Researcher: The target is a SnoaL-like domain-containing protein: MSDFDQMGIIVDWVDACRKGDIAALLDLYADDAQLECTCEGARRYRGRSEIEAYWQPRLSAFSLAGFGLEEIHPAPHGVHLEYSVAGALRIQASFGFSPDGKIRTTLCEPALQNAHDGCAC

The starting nanobody, numbered sequentially rather than by an antibody scheme, is: EVQLVESGGGLVKPGGSLRLSCAASGFTFSDYAMAWFRQAPGKEREFVSAIYNGGYAYYADSVKGRFTISRDNAKNSLYLQMNSLRAEDTAVYYCARGPGARISTRADYYQYWGQGTLVTVSS

The two are predicted to dock like this:
């Protein structure tokens, strides 16, 4: 079933974030990938160059503040992840995939427990 | 009735190895993600590792590279191979199952726990 492979891809994504490894992170993304972050007024990032610009400063911040997996599970359209920054700030991320197993869509939003003011995505 | 029974704990010197087992019964083992937690005296339960029902695994930073989680769905068994043990690994180790296929690092996600098996790492 393809969703167990998708779970492994997102564990690799988490590991790249924990290491601050932007190259490993970007290798998981499709060339035509899109990312939406609702923390900053539903901004969208298209293609690997814009996605790199989105993640680079965040990975640097994760290296300083700490990054941790909270929950991960299969979802009807991909994988749902909840992660934390600094042991406190919770982010929800939803991932969709291309047929060849690359991340094609990412939606980042603050977890409801954060009261929407602590988003670091 | 869901039951989880740990075994394999004991006394080991630093740098040594142990293999923990968890025998599961009362549910369809292959439908669930499974986890190991540990609790040192005076501390809260701490996430160690989890394995998805398809076999993919996640580890706490403190054990990654030293511990290996595995499962045998045909035997309804979960394992934790612990290598390069350190004094800070001393704890009661618990096998846990939550409500589904989700991996979670939070102890309050998990509904079912074994009785625990004691691992002591001491010179």
């Amino acid at each position: 079933m393809s969703d167990f492979d998708q779970m492994g891809i997102i564990v690799d994504w988490v590991d790249a974030c924990r290491k601050g490894d932007i190259a490993a992170l970007l290798d998981l993304y499709a060339d035509d990938a899109q990312l939406e972050c609702t923390c900053e007024g539903a901004r969208r990032y298209r293609g690997r160059s814009e996605i790199e610009a989105y993640w680079q400063p965040r990975l640097s911040a994760f290296s300083l503040a700490g990054f941790g997996l909270e929950e991960i599970h299969p979802a009807p359209h991909g994988v749902h992840l909840e992660y934390s920054v600094a042991g406190a700030l919770r982010i929800q991320a939803s991932f969709g995939f291309s047929p060849d197993g690359k991340i094609r869509t990412t939606l980042c939003e603050p977890a409801l427990q954060n009261a929407h003011d602590g988003c670091a995505c | 009735e869901v039951q989880l029974v740990e075994s394999g704990g004991g006394l080991v010197k630093p740098g040594g190895s142990l293999r923990l087992s968890c025998a599961a019964s009362g549910f369809t083992f292959s439908d669930y993600a499974m986890a190991w937690f540990r609790q040192a005296p005076g501390k809260e339960r701490e996430f160690v590792s989890a394995i998805y029902n398809g076999g993919y695994a996640y580890y706490a930073d403190s054990v990654k590279g030293r511990f290996t989680i595995s499962r045998d769905n045909a035997k309804n068994s979960l394992y934790l191979q612990m290598n390069s043990l350190r004094a800070e690994d001393t704890a009661v180790y618990y096998c846990a199952r939550g409500p589904g296929a989700r991996i979670s690092t939070r102890a309050d996600y998990y509904q079912y726990w074994g009785q625990g098996t004691l691992v002591t790492v001491s010179s």

Modeller: All structures and binding outcomes here are computed, not measured.

Researcher: Is the Y52F/T105F nanobody worse at binding than the starting one?

Modeller: Yes, it is predicted to be worse. CDR2 loses a hydroxyl, and a small polar CDR3 residue becomes aromatic. Neither design has a reliable pose, so contacts cannot explain this. The start remains the parent sequence.

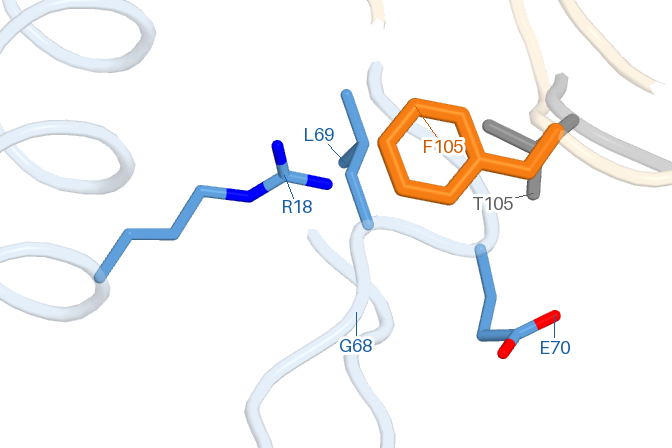
T105F, with the old side chain gray, the new one orange, and target Arg18, Leu69 and Glu70 blue. Each close-up shows one of several predicted models, with close polar atoms joined by dashes; the text counts only contacts that most of the models share.

Researcher: Is Y58K expected to keep, gain or lose binding?

Modeller: Likely to lose it. A flexible, positive lysine replaces a CDR2 aromatic ring, and the binder's placement stays uncertain. The change is dropped.

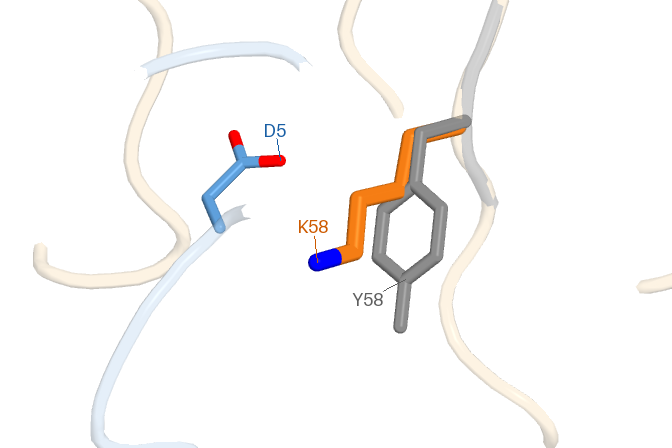
Y58K with target Asp5, the old binder overlaid on the new pose.

Researcher: Is R102Y/R106G harmful or helpful to the complex?

Modeller: Harmful, by prediction, so both arginines stay. The pair strips two positive charges from CDR3, and glycine may loosen the loop, but no trustworthy pose shows which matters.

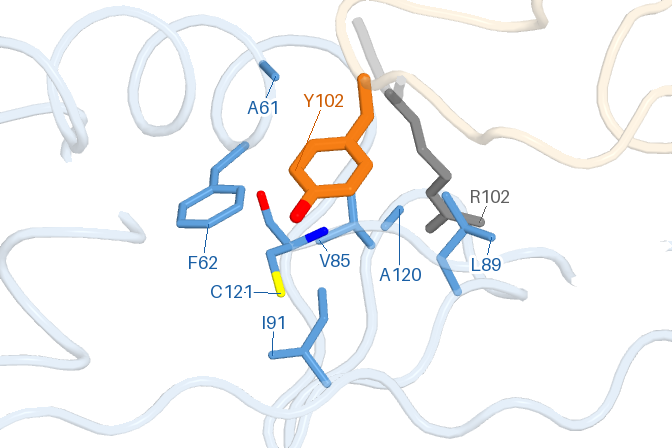
R102Y with target Phe62, Leu89 and Ile91, the old binder overlaid on the new pose.

Researcher: Does Y58V/I103V bind worse than the parent sequence?

Modeller: Yes, modelled binding is worse, and it is set aside. Both side chains shrink, offering less surface for packing, though the pose is too uncertain to identify lost contacts.

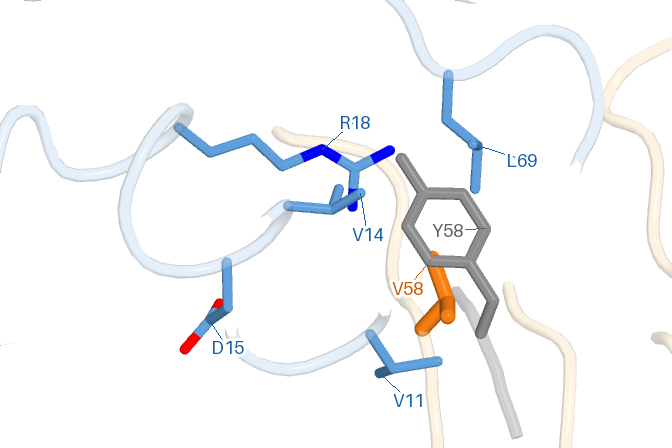
Y58V with target Val11, Val14, Arg18 and Leu69.

Researcher: Should Y52V/T105W keep, gain or lose binding?

Modeller: It is likely to lose binding and is not kept. Removing a ring from CDR2 while adding a bulky one to CDR3 leaves the docking unresolved.

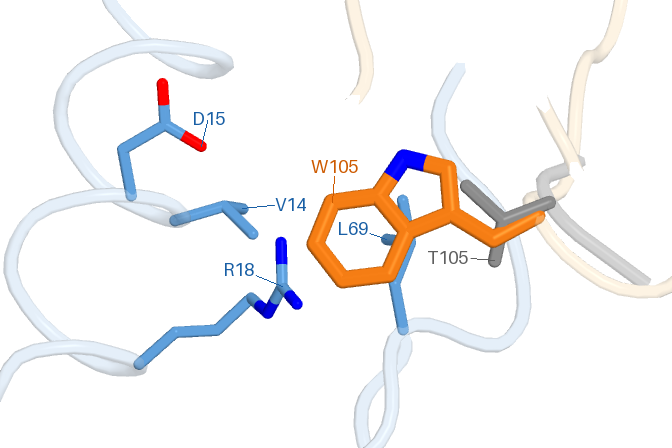
T105W with target Val14, Asp15 and Arg18, the old binder overlaid on the new pose.

Researcher: Does I103Y/R106Y harm or help?

Modeller: It is predicted to harm. Tyrosines replace a branched hydrophobic residue and a charged one in CDR3, without yielding a dependable pose. The parent sequence stands.

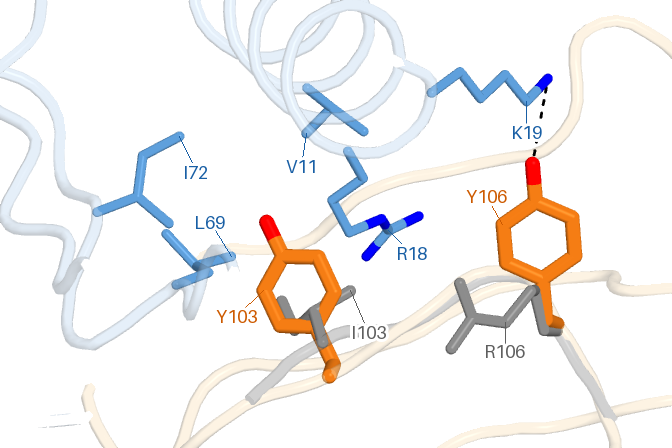
I103Y/R106Y with target Arg18, Leu69 and Ile72, the old binder overlaid on the new pose.

Researcher: Is T105R worse than the parent sequence?

Modeller: Yes, computed binding is worse, so threonine stays. Arginine adds length and positive charge to CDR3, but there are no credible contacts to interpret.

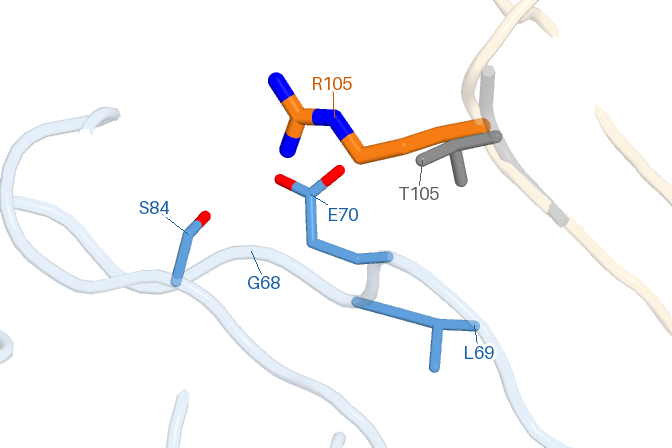
T105R with target Leu69, Glu70 and Ser84.

Researcher: Would Y56T keep, gain or lose binding?

Modeller: Likely to gain, by a large margin. The binder now has a confident pose, with Thr56 in CDR2 hydrogen-bonding to Asp5 in a target loop and resting against the target's helical Met7. Threonine offers both a hydroxyl and a methyl group, and plausibly fits where tyrosine is too bulky. Y56T joins the parent sequence.

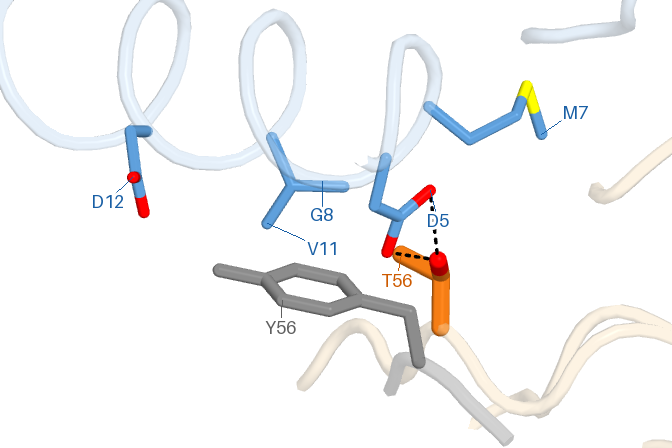
Y56T with target Asp5, Met7, Gly8 and Val11.

Researcher: Is T56L/I103Q harmful or helpful?

Modeller: Very harmful in the prediction, and the pose becomes unreliable. Leucine cannot supply Thr56's hydrogen bond to target Asp5. The binder's Ile103 pairs backbone to backbone with Ile72 in a target strand and packs against it, which polar glutamine may suit poorly. Either change could be responsible; neither is kept.

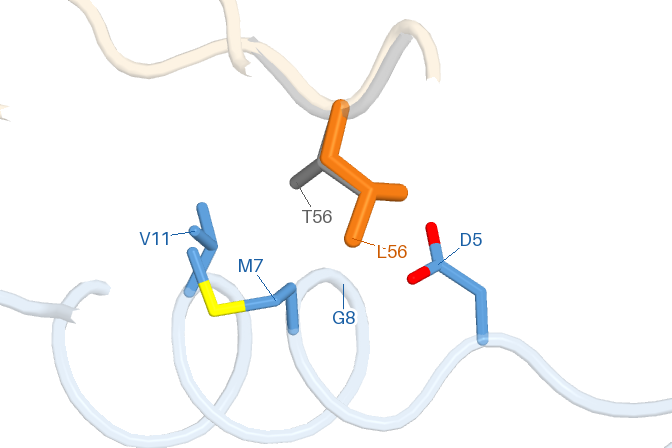
T56L with target Asp5 and Met7, the variant overlaid on the earlier pose.

Researcher: Is R106S worse at binding than the parent sequence?

Modeller: Yes, predicted to be far worse, with no settled pose. The contacts do not explain it: the binder's Arg106 sits near target Arg90, a like charge, so removing it might seem harmless. Arginine stays.

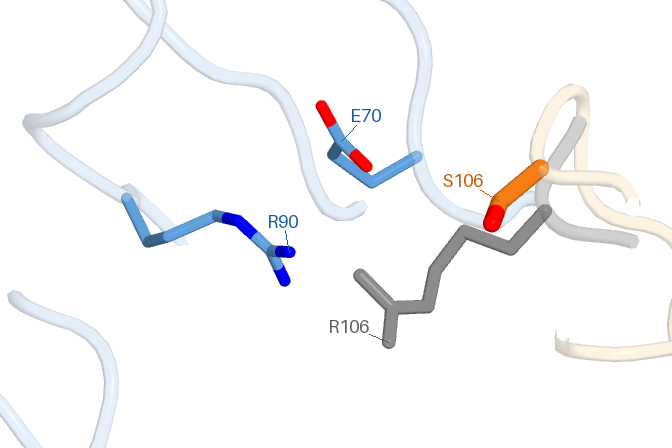
R106S with target Glu70 and Arg90.

Researcher: Is I103Y/S104R expected to keep, gain or lose binding?

Modeller: Likely to lose a great deal, along with its defined pose. In the parent sequence, Ile103 lies against target Ile72, while Ser104 hydrogen-bonds to the target's Glu70 backbone and touches Glu71. Larger side chains may crowd this close approach to the strand. Both changes are dropped.

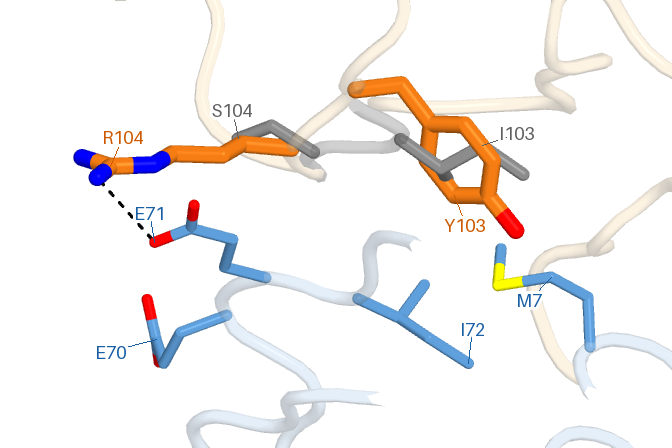
I103Y/S104R with target Glu70, Glu71 and Ile72.

Researcher: Does T105I/R106Y harm or help the complex?

Modeller: It harms the modelled complex greatly, leaving the placement uncertain, and is discarded. The binder's Thr105 packs against target Leu69, hydrogen-bonds to its backbone, and pairs backbones with target Glu70. Isoleucine lacks threonine's hydroxyl, but Arg106 goes too, and replacing that alone is already costly.

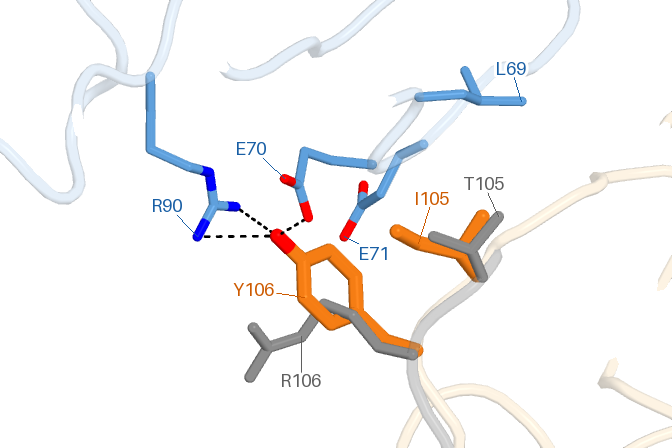
T105I/R106Y with target Leu69, Glu70 and Arg90.

Researcher: Does Y52V/T56M bind worse than the parent sequence?

Modeller: Yes, far worse by prediction, without a convincing pose. The binder's Tyr52 contacts target Met7 and Pro74, which valine may not reach, and methionine lacks the hydroxyl that Thr56 offers target Asp5. Neither change carries forward.

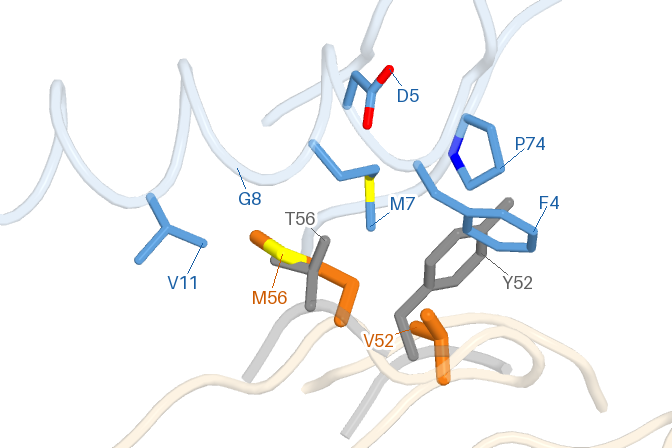
Y52V/T56M with target Asp5, Met7 and Pro74.

Researcher: Should Y58F/I103L keep, gain or lose binding?

Modeller: Likely to lose it, although the pose holds. The binder's Phe58 still packs against target Val14, Arg18 and Leu69, but loses tyrosine's hydrogen bond to Arg18. Its Leu103 preserves the backbone pairing and packing with target Ile72, while neighbouring Arg102 stops packing against target Glu71. Either loss might contribute, and the parent sequence stands.

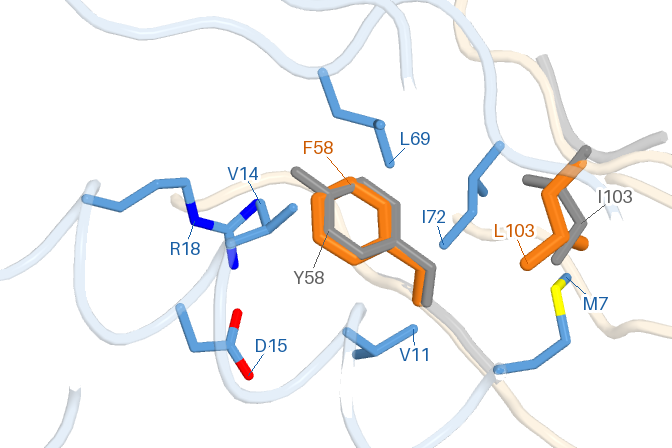
Y58F/I103L with target Val14, Arg18, Leu69 and Ile72.

Researcher: Is Y58W/R102E harmful or helpful?

Modeller: Predicted to be very harmful, with no dependable pose. The binder's Arg102 forms a salt bridge with target Glu71 and a hydrogen bond with target His73, so glutamate would probably bring repulsion instead. Tryptophan may also be too large for Tyr58's place beside target Val14, Arg18 and Leu69. The pair is rejected.

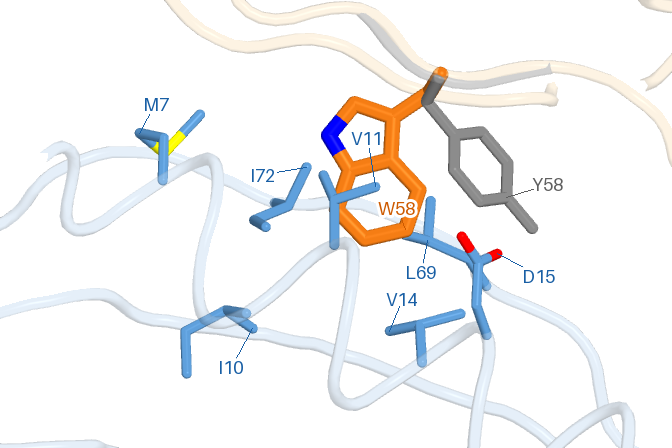
Y58W with target Val11, Val14 and Leu69, the variant overlaid on the earlier pose.

Researcher: Is Y52F/A101N worse than the parent sequence?

Modeller: No, its predicted binding is far better, and both changes carry forward. The binder's ring at 52 keeps target Met7 and trades Pro74 for Ile72, a hydrophobic setting that may suit phenylalanine. In CDR3, Asn101 only grazes target His73 and Pro74, where alanine has no consistent contact.

Elsewhere, the binder's Tyr109 gains packing against target Glu71 as Arg102 loses it, its Thr105 loses backbone pairing with target Glu70, and its Lys64 nears the like-charged target Lys19. With such mixed shifts and neither change tested alone, neither can take the credit.

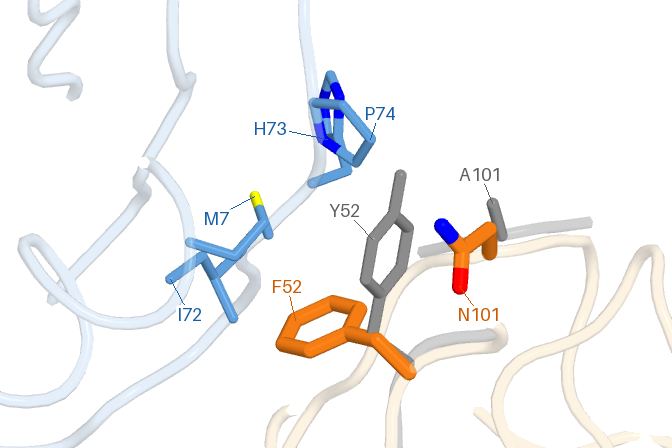
Y52F/A101N with target Met7, Ile72, His73 and Pro74.

Researcher: On this parent sequence, would Y58F/I103L keep, gain or lose binding?

Modeller: Likely to keep it about the same, so the parent sequence is unchanged. The binder's Leu103 retains both interactions with target Ile72. Its Phe58 loses the hydrogen bond to target Arg18 but gains packing there, while keeping Val11, Val14 and Leu69. That may compensate, and the contrast with the earlier round suggests that this pair's cost depends on the surrounding sequence.

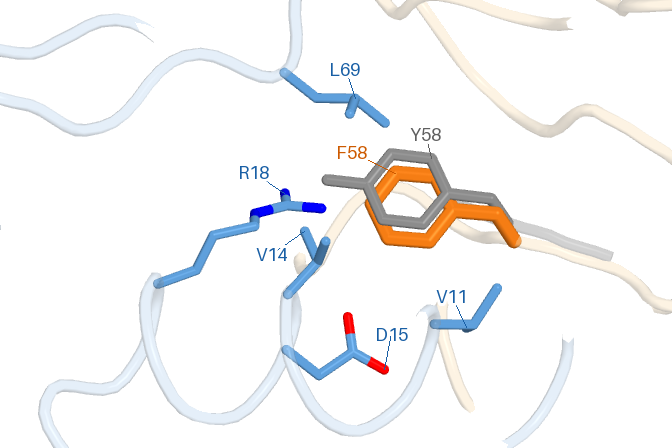
Y58F with target Val11, Val14, Arg18 and Leu69.

Researcher: Which design is best overall?

Modeller: The one carrying Y52F/Y56T/A101N, with a confident interface and far better predicted binding than the start: EVQLVESGGGLVKPGGSLRLSCAASGFTFSDYAMAWFRQAPGKEREFVSAIFNGGTAYYADSVKGRFTISRDNAKNSLYLQMNSLRAEDTAVYYCARGPGNRISTRADYYQYWGQGTLVTVSS

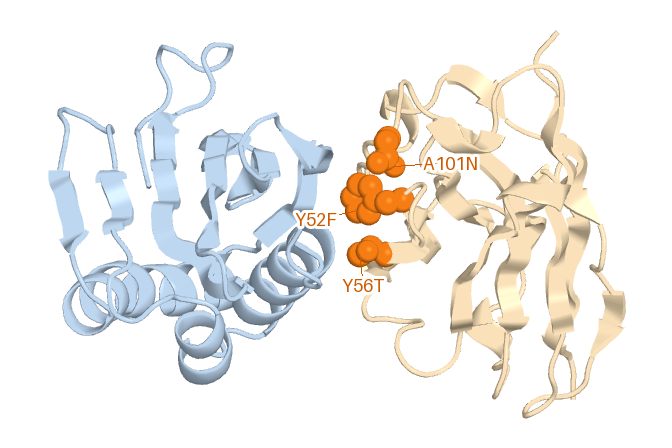
The whole complex, target pale blue and binder pale orange, with the Y52F/Y56T/A101N side chains as orange spheres.

Researcher: What does this target want from a binder?

Modeller: In CDR2, the predictions favor a small hydroxyl-bearing residue at 56, threonine, beside target Asp5 and Met7. Aromatic rings flank it: Phe52, favored together with Asn101 in CDR3, meets target Met7 and Ile72, while Tyr58 covers target Val11, Val14 and Leu69 and hydrogen-bonds to Arg18.

In CDR3, they favor an aliphatic residue at 103 against target Ile72, then small polar Ser104 and Thr105 bonding to the target backbone at Glu70 and Leu69. On either side, Arg102 and Arg106 form salt bridges with target Glu71 and Glu70 in the best design, which may explain Arg106's value, and Tyr109 adds packing. Framework Asp61 and Lys64 pair with target Arg18 and Asp15, though no round varies them.

The predictions argue against tyrosine at 56 and against removing Arg106. Less directly, from paired changes, they disfavor other large residues at 56, tryptophan at 58, negative charge at 102 and added bulk across 103 to 105.